The target is a winged helix-turn-helix domain-containing protein from Marinilabiliales: MMEKITQSEQIKKHLESGGTITALSALQIFGCMRLAARISELRKKDHLPIASRTVTNGDKRFSEYYLQHNLKTV

The starting antibody Fv follows, with its heavy (H:) and light (L:) chains each numbered sequentially and unprefixed residues referring to the target: VH: EVQLQQSGAELVKPGASVKLSCTASGFSLTSYTIHWVKQRPEKGLEWIGRIDPKNGNTKYDPKFQDKATITADTSSNTAYLQLSSLTSEDTAVYYCAGAKYNIFVYWGQGTTLTVSS VL: DIQMTQSPASLSASVGETVTITCRASGNINSRVAWYQQKQGKSPQLLVYNANFLEDGVPSRFSGSGSGTQYSLKINSLQPEDFGSYYCQHTLNEPLTFGGGTKLEIK

Co-folded model of the target and the binder:
């Protein structure tokens, strides 16, 4: 009965709710191992205005993704 | 095939009101926000306002706040633009558009409104 | 409110040339810009969104660029079907506004 949703759709709903996401949190929350690929899909297929910023943890640099400003619901 | 089909051309007198329609086929109206855009020759494109068909919430450019009323009927998959107190300045082509994140992905074919005495 | 200033207002070019149309926003729009093509007698059609993403079905000779307040639409190797009017639009917040348009004519 419940519709199966993709990792891209799960991530889309997370971003639309105001959440942010990194490769680590994508793995932890959604089991997503290829966040950059999911972000590319969302930008191209859903017109999602996803921005990124660089965050650091020690010497490592990561991308953190979020929707550009407060977006209206569909 | 996905499209927005608009109602036919209108010839109306000053002071009257008119209601233009925009019907979605091939997709649900609730998948998009529905926007209305005015185009006069030499004046380019002007955003009138929009409706979110899921909840009925509207927003208008202030210059159209007292001119336009946007509604939607999800059961008929149709959005409407009502224009009141018509003057010659309302003579234009009116487009509806389906938007994702304010990006106008689908456009109707346009409805020509002529206001003439 | 954000205003979009588009230039040039008209442009004559030959088939095979490369042209660039620009838009300046009155404030930072964070790449929230779309570009539309309107051929004579037709409705506008989306070309580019979020500054540099090409809508499906749009030829690769079209590209968008820019950041902050300055954005451009580039058309490489013009074809006869590319003549018409072009509009930018910011998508940042309401009210939405369009640039004044650029009429691209064959020389």
């Amino acid at each position: 009965m419940m519709e199966k949703i993709t990792q891209s759709e799960q991530i889309k709903k997370h971003l639309e709710s105001g959440g942010t996401i990194t490769a680590l949190s994508a793995l932890q929350i959604f089991g997503c191992m290829r966040l950059a690929a999911r972000i590319s899909e969302l930008r191209k297929k859903d017109h999602l205005p996803i921005a990124s910023r660089t965050v650091t943890n020690g010497d490592k640099r990561f991308s953190e993704y979020y929707l550009q400003h407060n977006l209206k619901t569909v | 095939e996905v499209q927005l089909q608009q109602s036919g051309a209108e010839l109306v007198k000053p002071g009257a009101s008119v209601k233009l329609s925009c019907t979605a086929s091939g997709f649900s109206l609730t998948s998009y926000t529905i926007h209305w855009v005015k185009q006069r020759p030499e004046k380019g494109l002007e955003w009138i306002g929009r409706i979110d068909p899921k909840n009925g919430n509207t927003k208008y450019d202030p210059k159209f706040q007292d001119k336009a009323t946007i509604t939607a009927d999800t059961s008929s998959n149709t959005a409407y633009l009502q224009l009141s107190s018509l003057t010659s300045e309302d003579t234009a082509v009116y487009y509806c558009a389906g938007a994702k994140y304010n990006i106008f992905v689908y456009w109707g074919q346009g409805t020509t409104l002529t206001v003439s005495s | 409110d954000i205003q979009m200033t588009q230039s040039p207002a008209s442009l004559s070019a030959s088939v095979g040339e490369t042209v660039t149309i620009t838009c300046r926003a009155s404030g930072n729009i964070n790449s929230r810009v779309a570009w539309y093509q309107q051929k004579q007698g037709k409705s506008p059609q989306l070309l580019v969104y979020n500054a540099n993403f090409l809508e499906d079905g749009v030829p690769s000779r079209f590209s968008g660029s820019g950041s902050g307040t300055q954005y451009s639409l580039k058309i490489n190797s013009l074809q006869p079907e590319d003549f018409g009017s072009y509009y930018c639009q910011h998508t940042l917040n309401e009210p939405l506004t369009f640039g004044g348009g650029t009429k691209l004519e064959i020389k």

All structures and binding outcomes here are computed, and none has been measured.

The first step, H:S31N/H:I103M, is predicted to be unfavorable for binding. H:S31 has no steady contact, while H:I103, in CDR-H3, grazes H47 in a target loop. The variant cannot be placed reliably, so the contacts offer no explanation, and the starting design remains the reference.

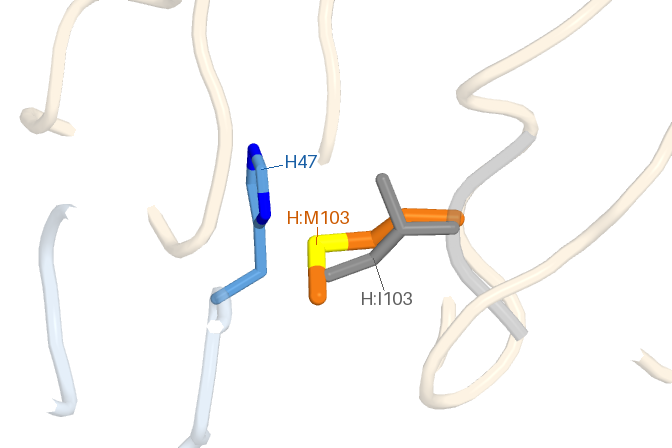
H:I103M beside H47, with the old side chain gray, the new one orange and target residues blue. Each close-up shows one of several predicted models, with close polar atoms joined by dashes; the text counts only contacts that most of the models share.

With H:K100R/H:I103L/L:F53L, the complex is predicted to be tighter. H:K100 only brushes the K45–H47 stretch, whereas arginine, with its broad guanidinium group, hydrogen-bonds to H47 and the K45 backbone and lies against D46. H:L103 now packs properly on H47. In CDR-L2, L:L53 keeps the phenylalanine's contact with R43 but not K44, and L:N50 loses its bond to the H47 backbone. The added CDR-H3 contacts plausibly outweigh these losses, and all three swaps enter the reference.

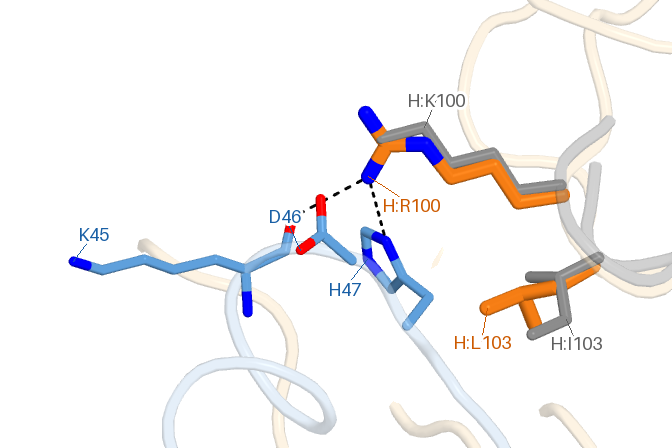
H:K100R and H:I103L with K45, D46 and H47.

Next comes H:R50Y/L:N30L, and the expected result is impaired binding. In CDR-H2, the tyrosine gives up the arginine's faint touch on V74. In CDR-L1, L:L30 hydrogen-bonds to Q68 through its backbone, where the asparagine only grazed it. These small changes do not explain the decline, and the pair is dropped.

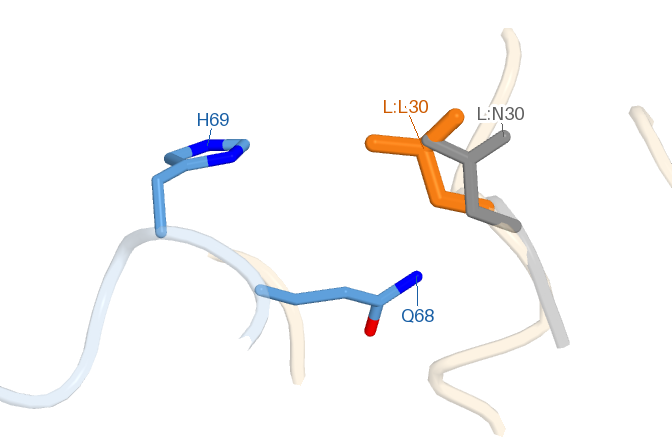
L:N30L with Q68 and H69.

For H:V105L/L:S31N, predicted affinity improves. Valine and leucine at H:105, in CDR-H3, both rest on H47, and neither residue at L:31 makes steady contact. H:R100 actually loses its contacts with K45, D46 and H47. The longer leucine may fit the imidazole better, but the contacts do not establish this. The variant becomes the reference.

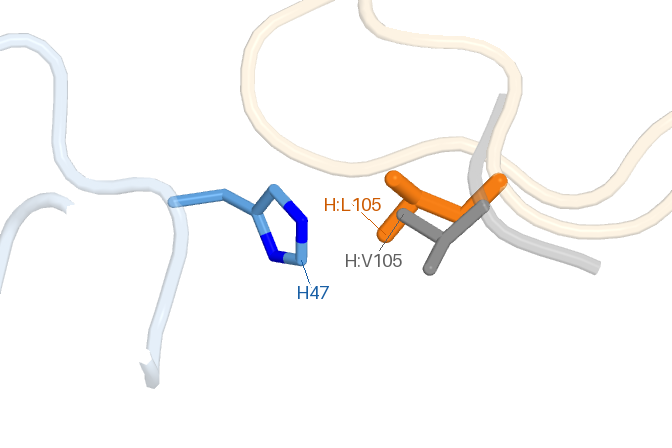
H:V105L beside H47.

The H:Y101H/L:N30D pair compromises predicted affinity. H:Y101 reaches from CDR-H3 to hydrogen-bond with the helix residue E16 while packing on L48, P49 and H69. The shorter histidine retains only L48 and P49. L:D30 gains a backbone bond to Q68, but L:R32 loses its bond to that residue's backbone. The tyrosine's lost reach is a likely cost, and the reference stands.

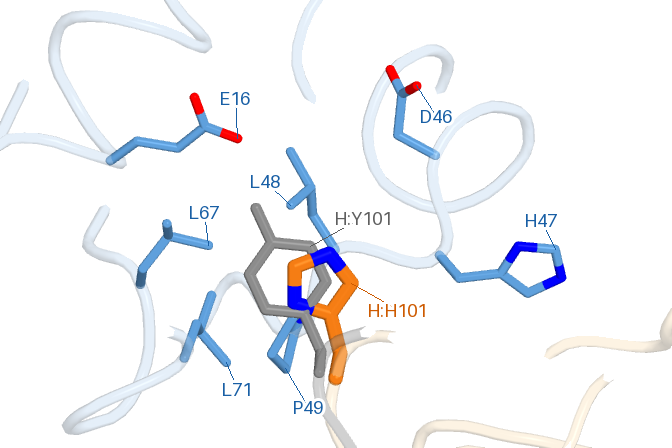
H:Y101H with E16, L48, P49 and neighboring target residues.

The computed verdict on H:Y101D/H:L103R is strongly unfavorable. Both swaps put charges where side chains had been packing, H:Y101 on L48, P49 and H69, and H:L103 on H47. No dependable pose emerges, perhaps because charged groups are costly to bury there. Neither is kept.

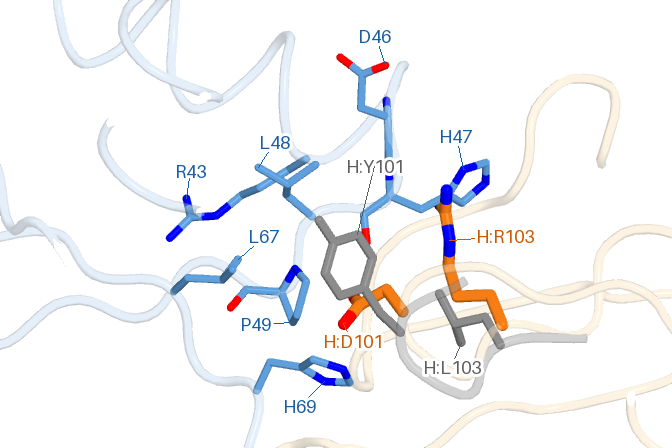
H:Y101D/H:L103R laid onto the earlier pose, near H47, L48 and P49.

L:R32Q/L:L92D is also predicted to be very unfavorable. L:R32, in CDR-L1, lies on P49 and bonds to the Q68 backbone, while L:L92, in CDR-L3, has no steady partner. The variant's position is uncertain, so the arginine's removal and the new negative charge both remain suspects. The reference is unchanged.

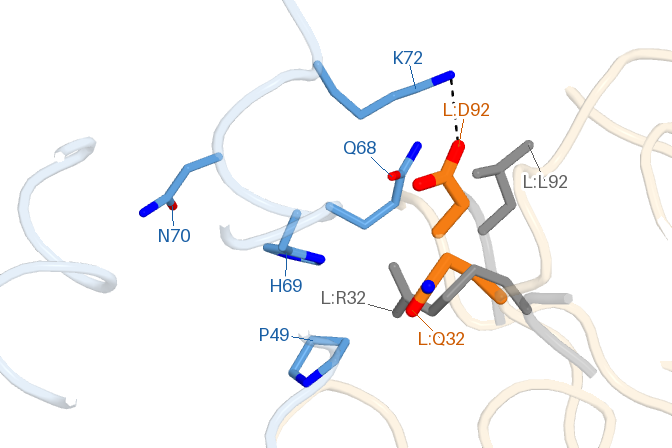
L:R32Q/L:L92D with P49, Q68, H69, N70 and K72.

The H:T33S/H:R50Y variant is predicted to bind more tightly than the reference. Neither old residue holds a steady contact, but the pose now shifts so that H:S33, in CDR-H1, packs on the terminal V74 and H:Y50 grazes K72. H:Y101 trades E16 and H69 for packing and a backbone-to-backbone bond with T73, and L:R32 bonds to Q68 itself rather than its backbone. A smaller side chain and one less positive charge may help accommodate the target's tail. H:R50Y fared badly with a different partner on an earlier reference, so context seems to matter. Both swaps carry forward.

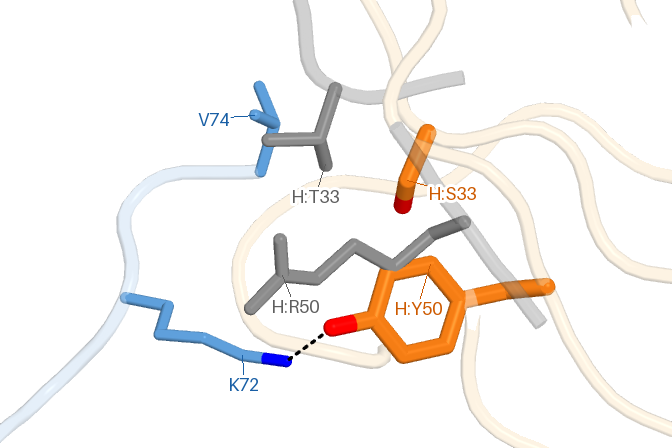
H:T33S/H:R50Y with K72 and V74.

Introducing H:Y50M/L:L92P severely impairs modelled binding. The pose shifts again: L:P92, whose predecessor only brushed Q68, packs on L71 and bonds to it backbone to backbone, and L:N93 also engages L71. Meanwhile H:M50 has no steady contact, H:S33 leaves V74, and H:Y101 loses H47 and L71. The light chain seems to capture the tail at the heavy chain's expense, and the pair is discarded.

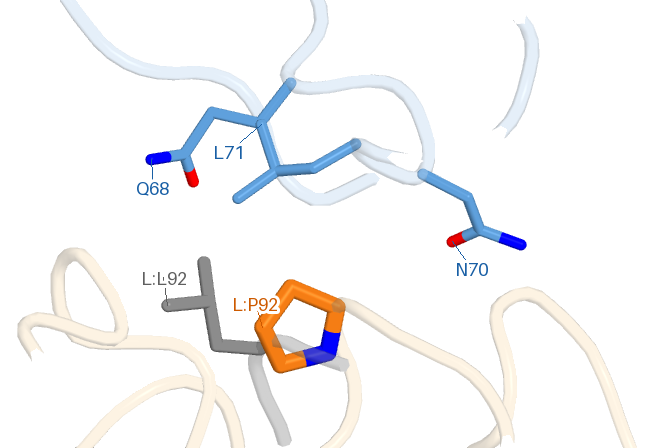
L:L92P with Q68, N70 and L71.

With H:S33N/H:Y101N/L:N50D, predicted affinity falls sharply. The swaps affect H:S33 on V74, L:N50 on P49, and H:Y101 across H47, L48, P49, L71 and T73. Asparagine could hardly cover the tyrosine's surface, but without a credible pose the blame cannot be divided. None is retained.

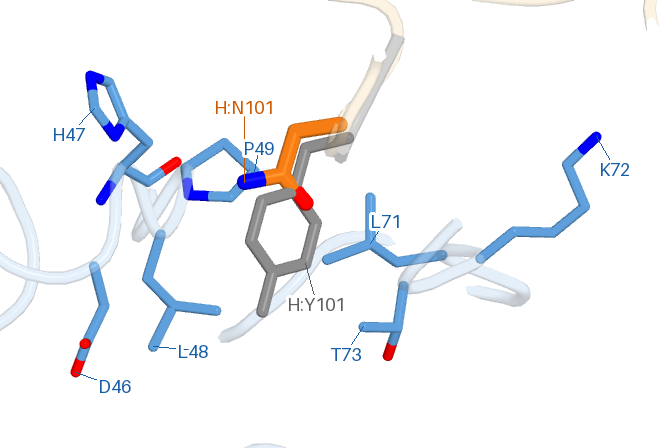
H:Y101N laid onto the earlier pose, among H47, L48, P49, L71 and T73.

The combination H:N102G/L:N30L/L:N50D boosts predicted affinity. L:L30 packs on Q68, where the asparagine only skimmed A51 and Y66, while L:D50 eases off P49. H:N102 has no steady contact, and the glycine just touches L71, though it may give CDR-H3 room to adjust. In the shifted pose, H:S33 moves from V74 to T73, joined by H:Y50. H:Y101 releases H47 and L71 but again reaches E16, and H:R100 ends up near the like-charged K12. Both light-chain swaps have appeared in losing steps, yet the changed background prevents crediting the glycine alone. This is the new reference.

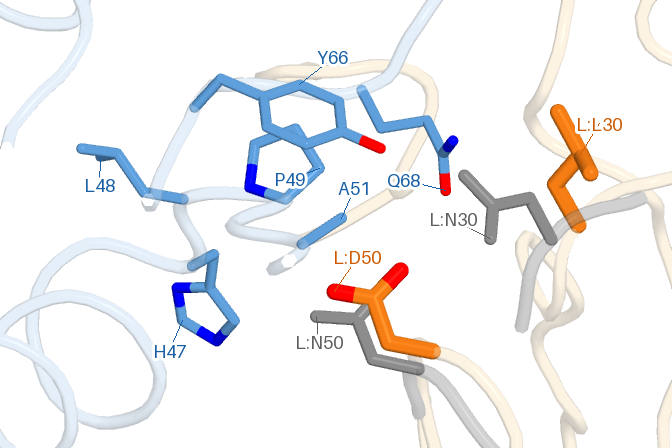
L:N50D and L:N30L with L48, P49, Q68 and nearby target residues.

For H:D52R/H:Y101L/L:L53F, the prediction is strongly unfavorable. In the reference, H:D52 in CDR-H2 hydrogen-bonds to T73 and L:L53 rests on R43. H:Y101 bonds to E16 and the V74 backbone and packs on L48, P49, L67, H69 and V74. Leucine has neither ring nor hydroxyl, and arginine reverses the charge beside T73, so either could be responsible. The variant has no reliable pose and is set aside.

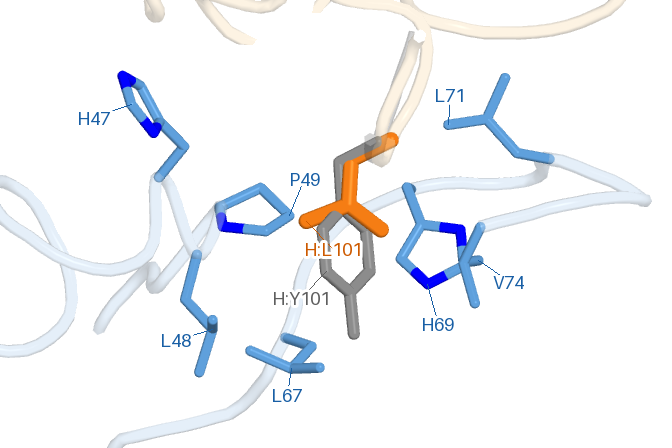
H:Y101L laid onto the earlier pose, with L48, P49, L67, H69 and V74.

H:R100S/H:Y101F/L:Y49L has a much worse predicted effect on binding than leaving the reference alone. Serine removes the positive charge near K12, but phenylalanine lacks the hydroxyl suited to E16. The framework residue L:Y49 also loses the ring that packs on R43 and H47, along with the hydroxyl available to bond to the R43 backbone. No pose is trustworthy, and with two tyrosines changed, neither can be singled out.

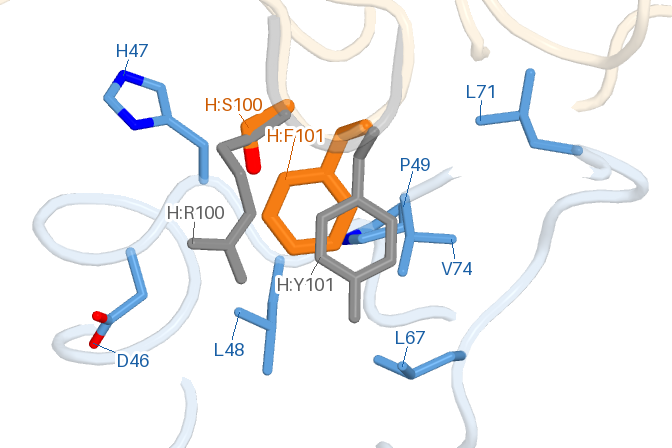
H:Y101F/H:R100S laid onto the earlier pose, near D46, H47, L48 and P49.

The H:A99F/H:R100S complex is predicted to be far weaker than the reference. H:A99, in CDR-H3, barely reaches V74, whereas phenylalanine packs on S17 and G18 in a different pose altogether, with H:S100 skimming G18 and H69. The ring may be too bulky for the previous arrangement. Removing the charge near K12 does not rescue either variant that tries it, and H:A99 and H:R100 stay.

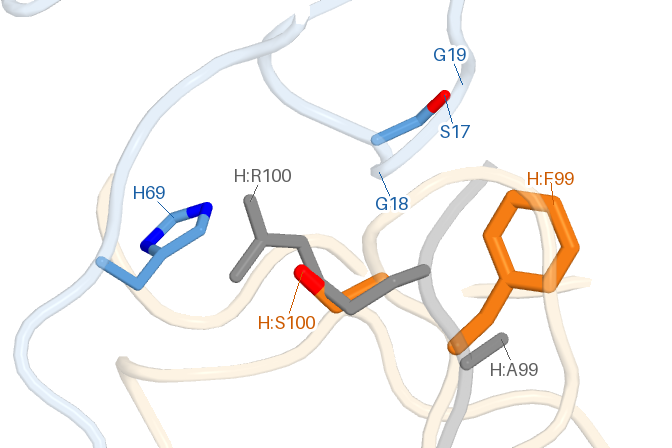
H:R100S/H:A99F with S17, G18, G19 and H69, the old binder laid onto the new pose.

Changing the binder by L:R32Y/L:L53I brings a large predicted loss. L:R32 packs only on P49, while the tyrosine also packs on Q68 and H69 and bonds to the P49 and Q68 backbones. L:I53 still rests on R43. However, H:Y101 exchanges L67 and H69 for H47, and L:E94 loses its bond to the T73 backbone. The new ring may compete with H:Y101 for H69, so local gains need not help the whole interface. The pair is rejected.

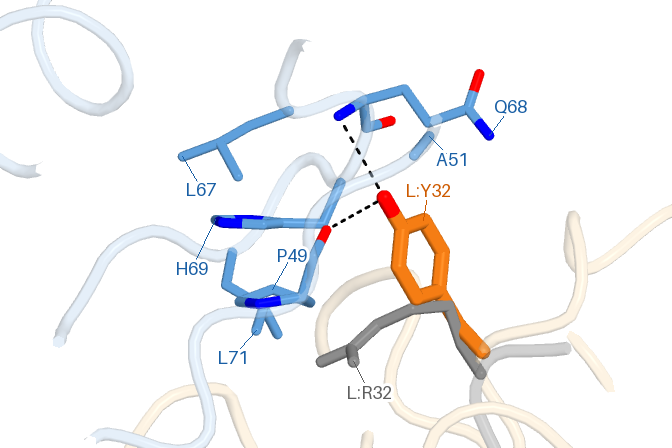
L:R32Y with P49, Q68, H69 and surrounding target residues.

For H:L103A/L:N93S, predicted affinity worsens greatly. Both swaps shorten packing side chains, H:L103 on H47 and L:N93, in CDR-L3, on N70. Lost coverage is a reasonable guess, though the variant cannot be positioned with confidence. Neither swap is kept.

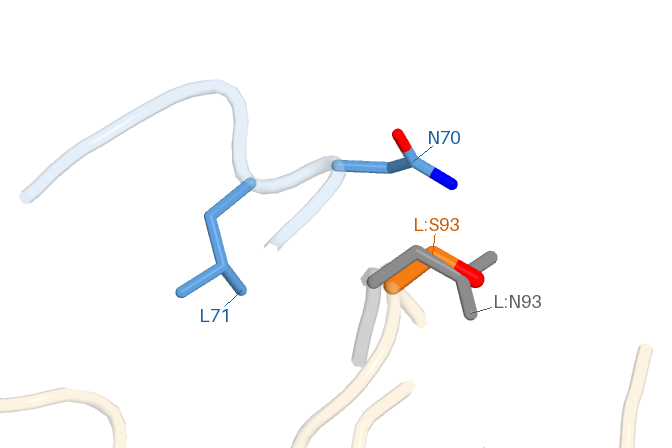
L:N93S laid onto the earlier pose, beside N70 and L71.

The best design is therefore the reference reached with H:N102G/L:N30L/L:N50D. It has a confidently modelled interface and is predicted to bind far better than the start. It carries H:T33S/H:R50Y/H:K100R/H:N102G/H:I103L/H:V105L and L:N30L/L:S31N/L:N50D/L:F53L.

Its sequence is: VH: EVQLQQSGAELVKPGASVKLSCTASGFSLTSYSIHWVKQRPEKGLEWIGYIDPKNGNTKYDPKFQDKATITADTSSNTAYLQLSSLTSEDTAVYYCAGARYGLFLYWGQGTTLTVSS VL: DIQMTQSPASLSASVGETVTITCRASGNILNRVAWYQQKQGKSPQLLVYDANLLEDGVPSRFSGSGSGTQYSLKINSLQPEDFGSYYCQHTLNEPLTFGGGTKLEIK

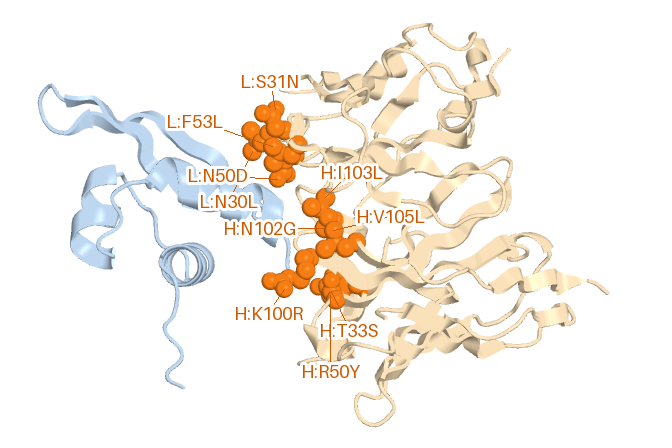
The whole final complex, with the target pale blue, the binder pale orange and side chains that differ from the start as orange spheres.

The predictions favor a binder that holds both the target's R43–P49 stretch and its L67–V74 end. At the center they favor tyrosine at H:101, with a ring to cover L48, P49, L67 and H69 and the reach to bond with E16. Every variant replacing it fares worse, although each also carries other swaps. Around H47, they favor leucines at H:103 and H:105, the L:Y49 ring and a hydrogen bond from L:E55, with L:L53 on R43, L:R32 on P49 and L:L30 on Q68.

The tail appears to suit shared support, with a small H:S33, an aromatic H:Y50 and a hydrogen-bonding H:D52 around T73, and L:L92, L:N93 and L:E94 along H69–T73 supplying packing and bonds to the backbone. The results argue against shrinking or charging H:101 and H:103, adding bulk at H:99, and gaining light-chain contacts that displace H:Y101.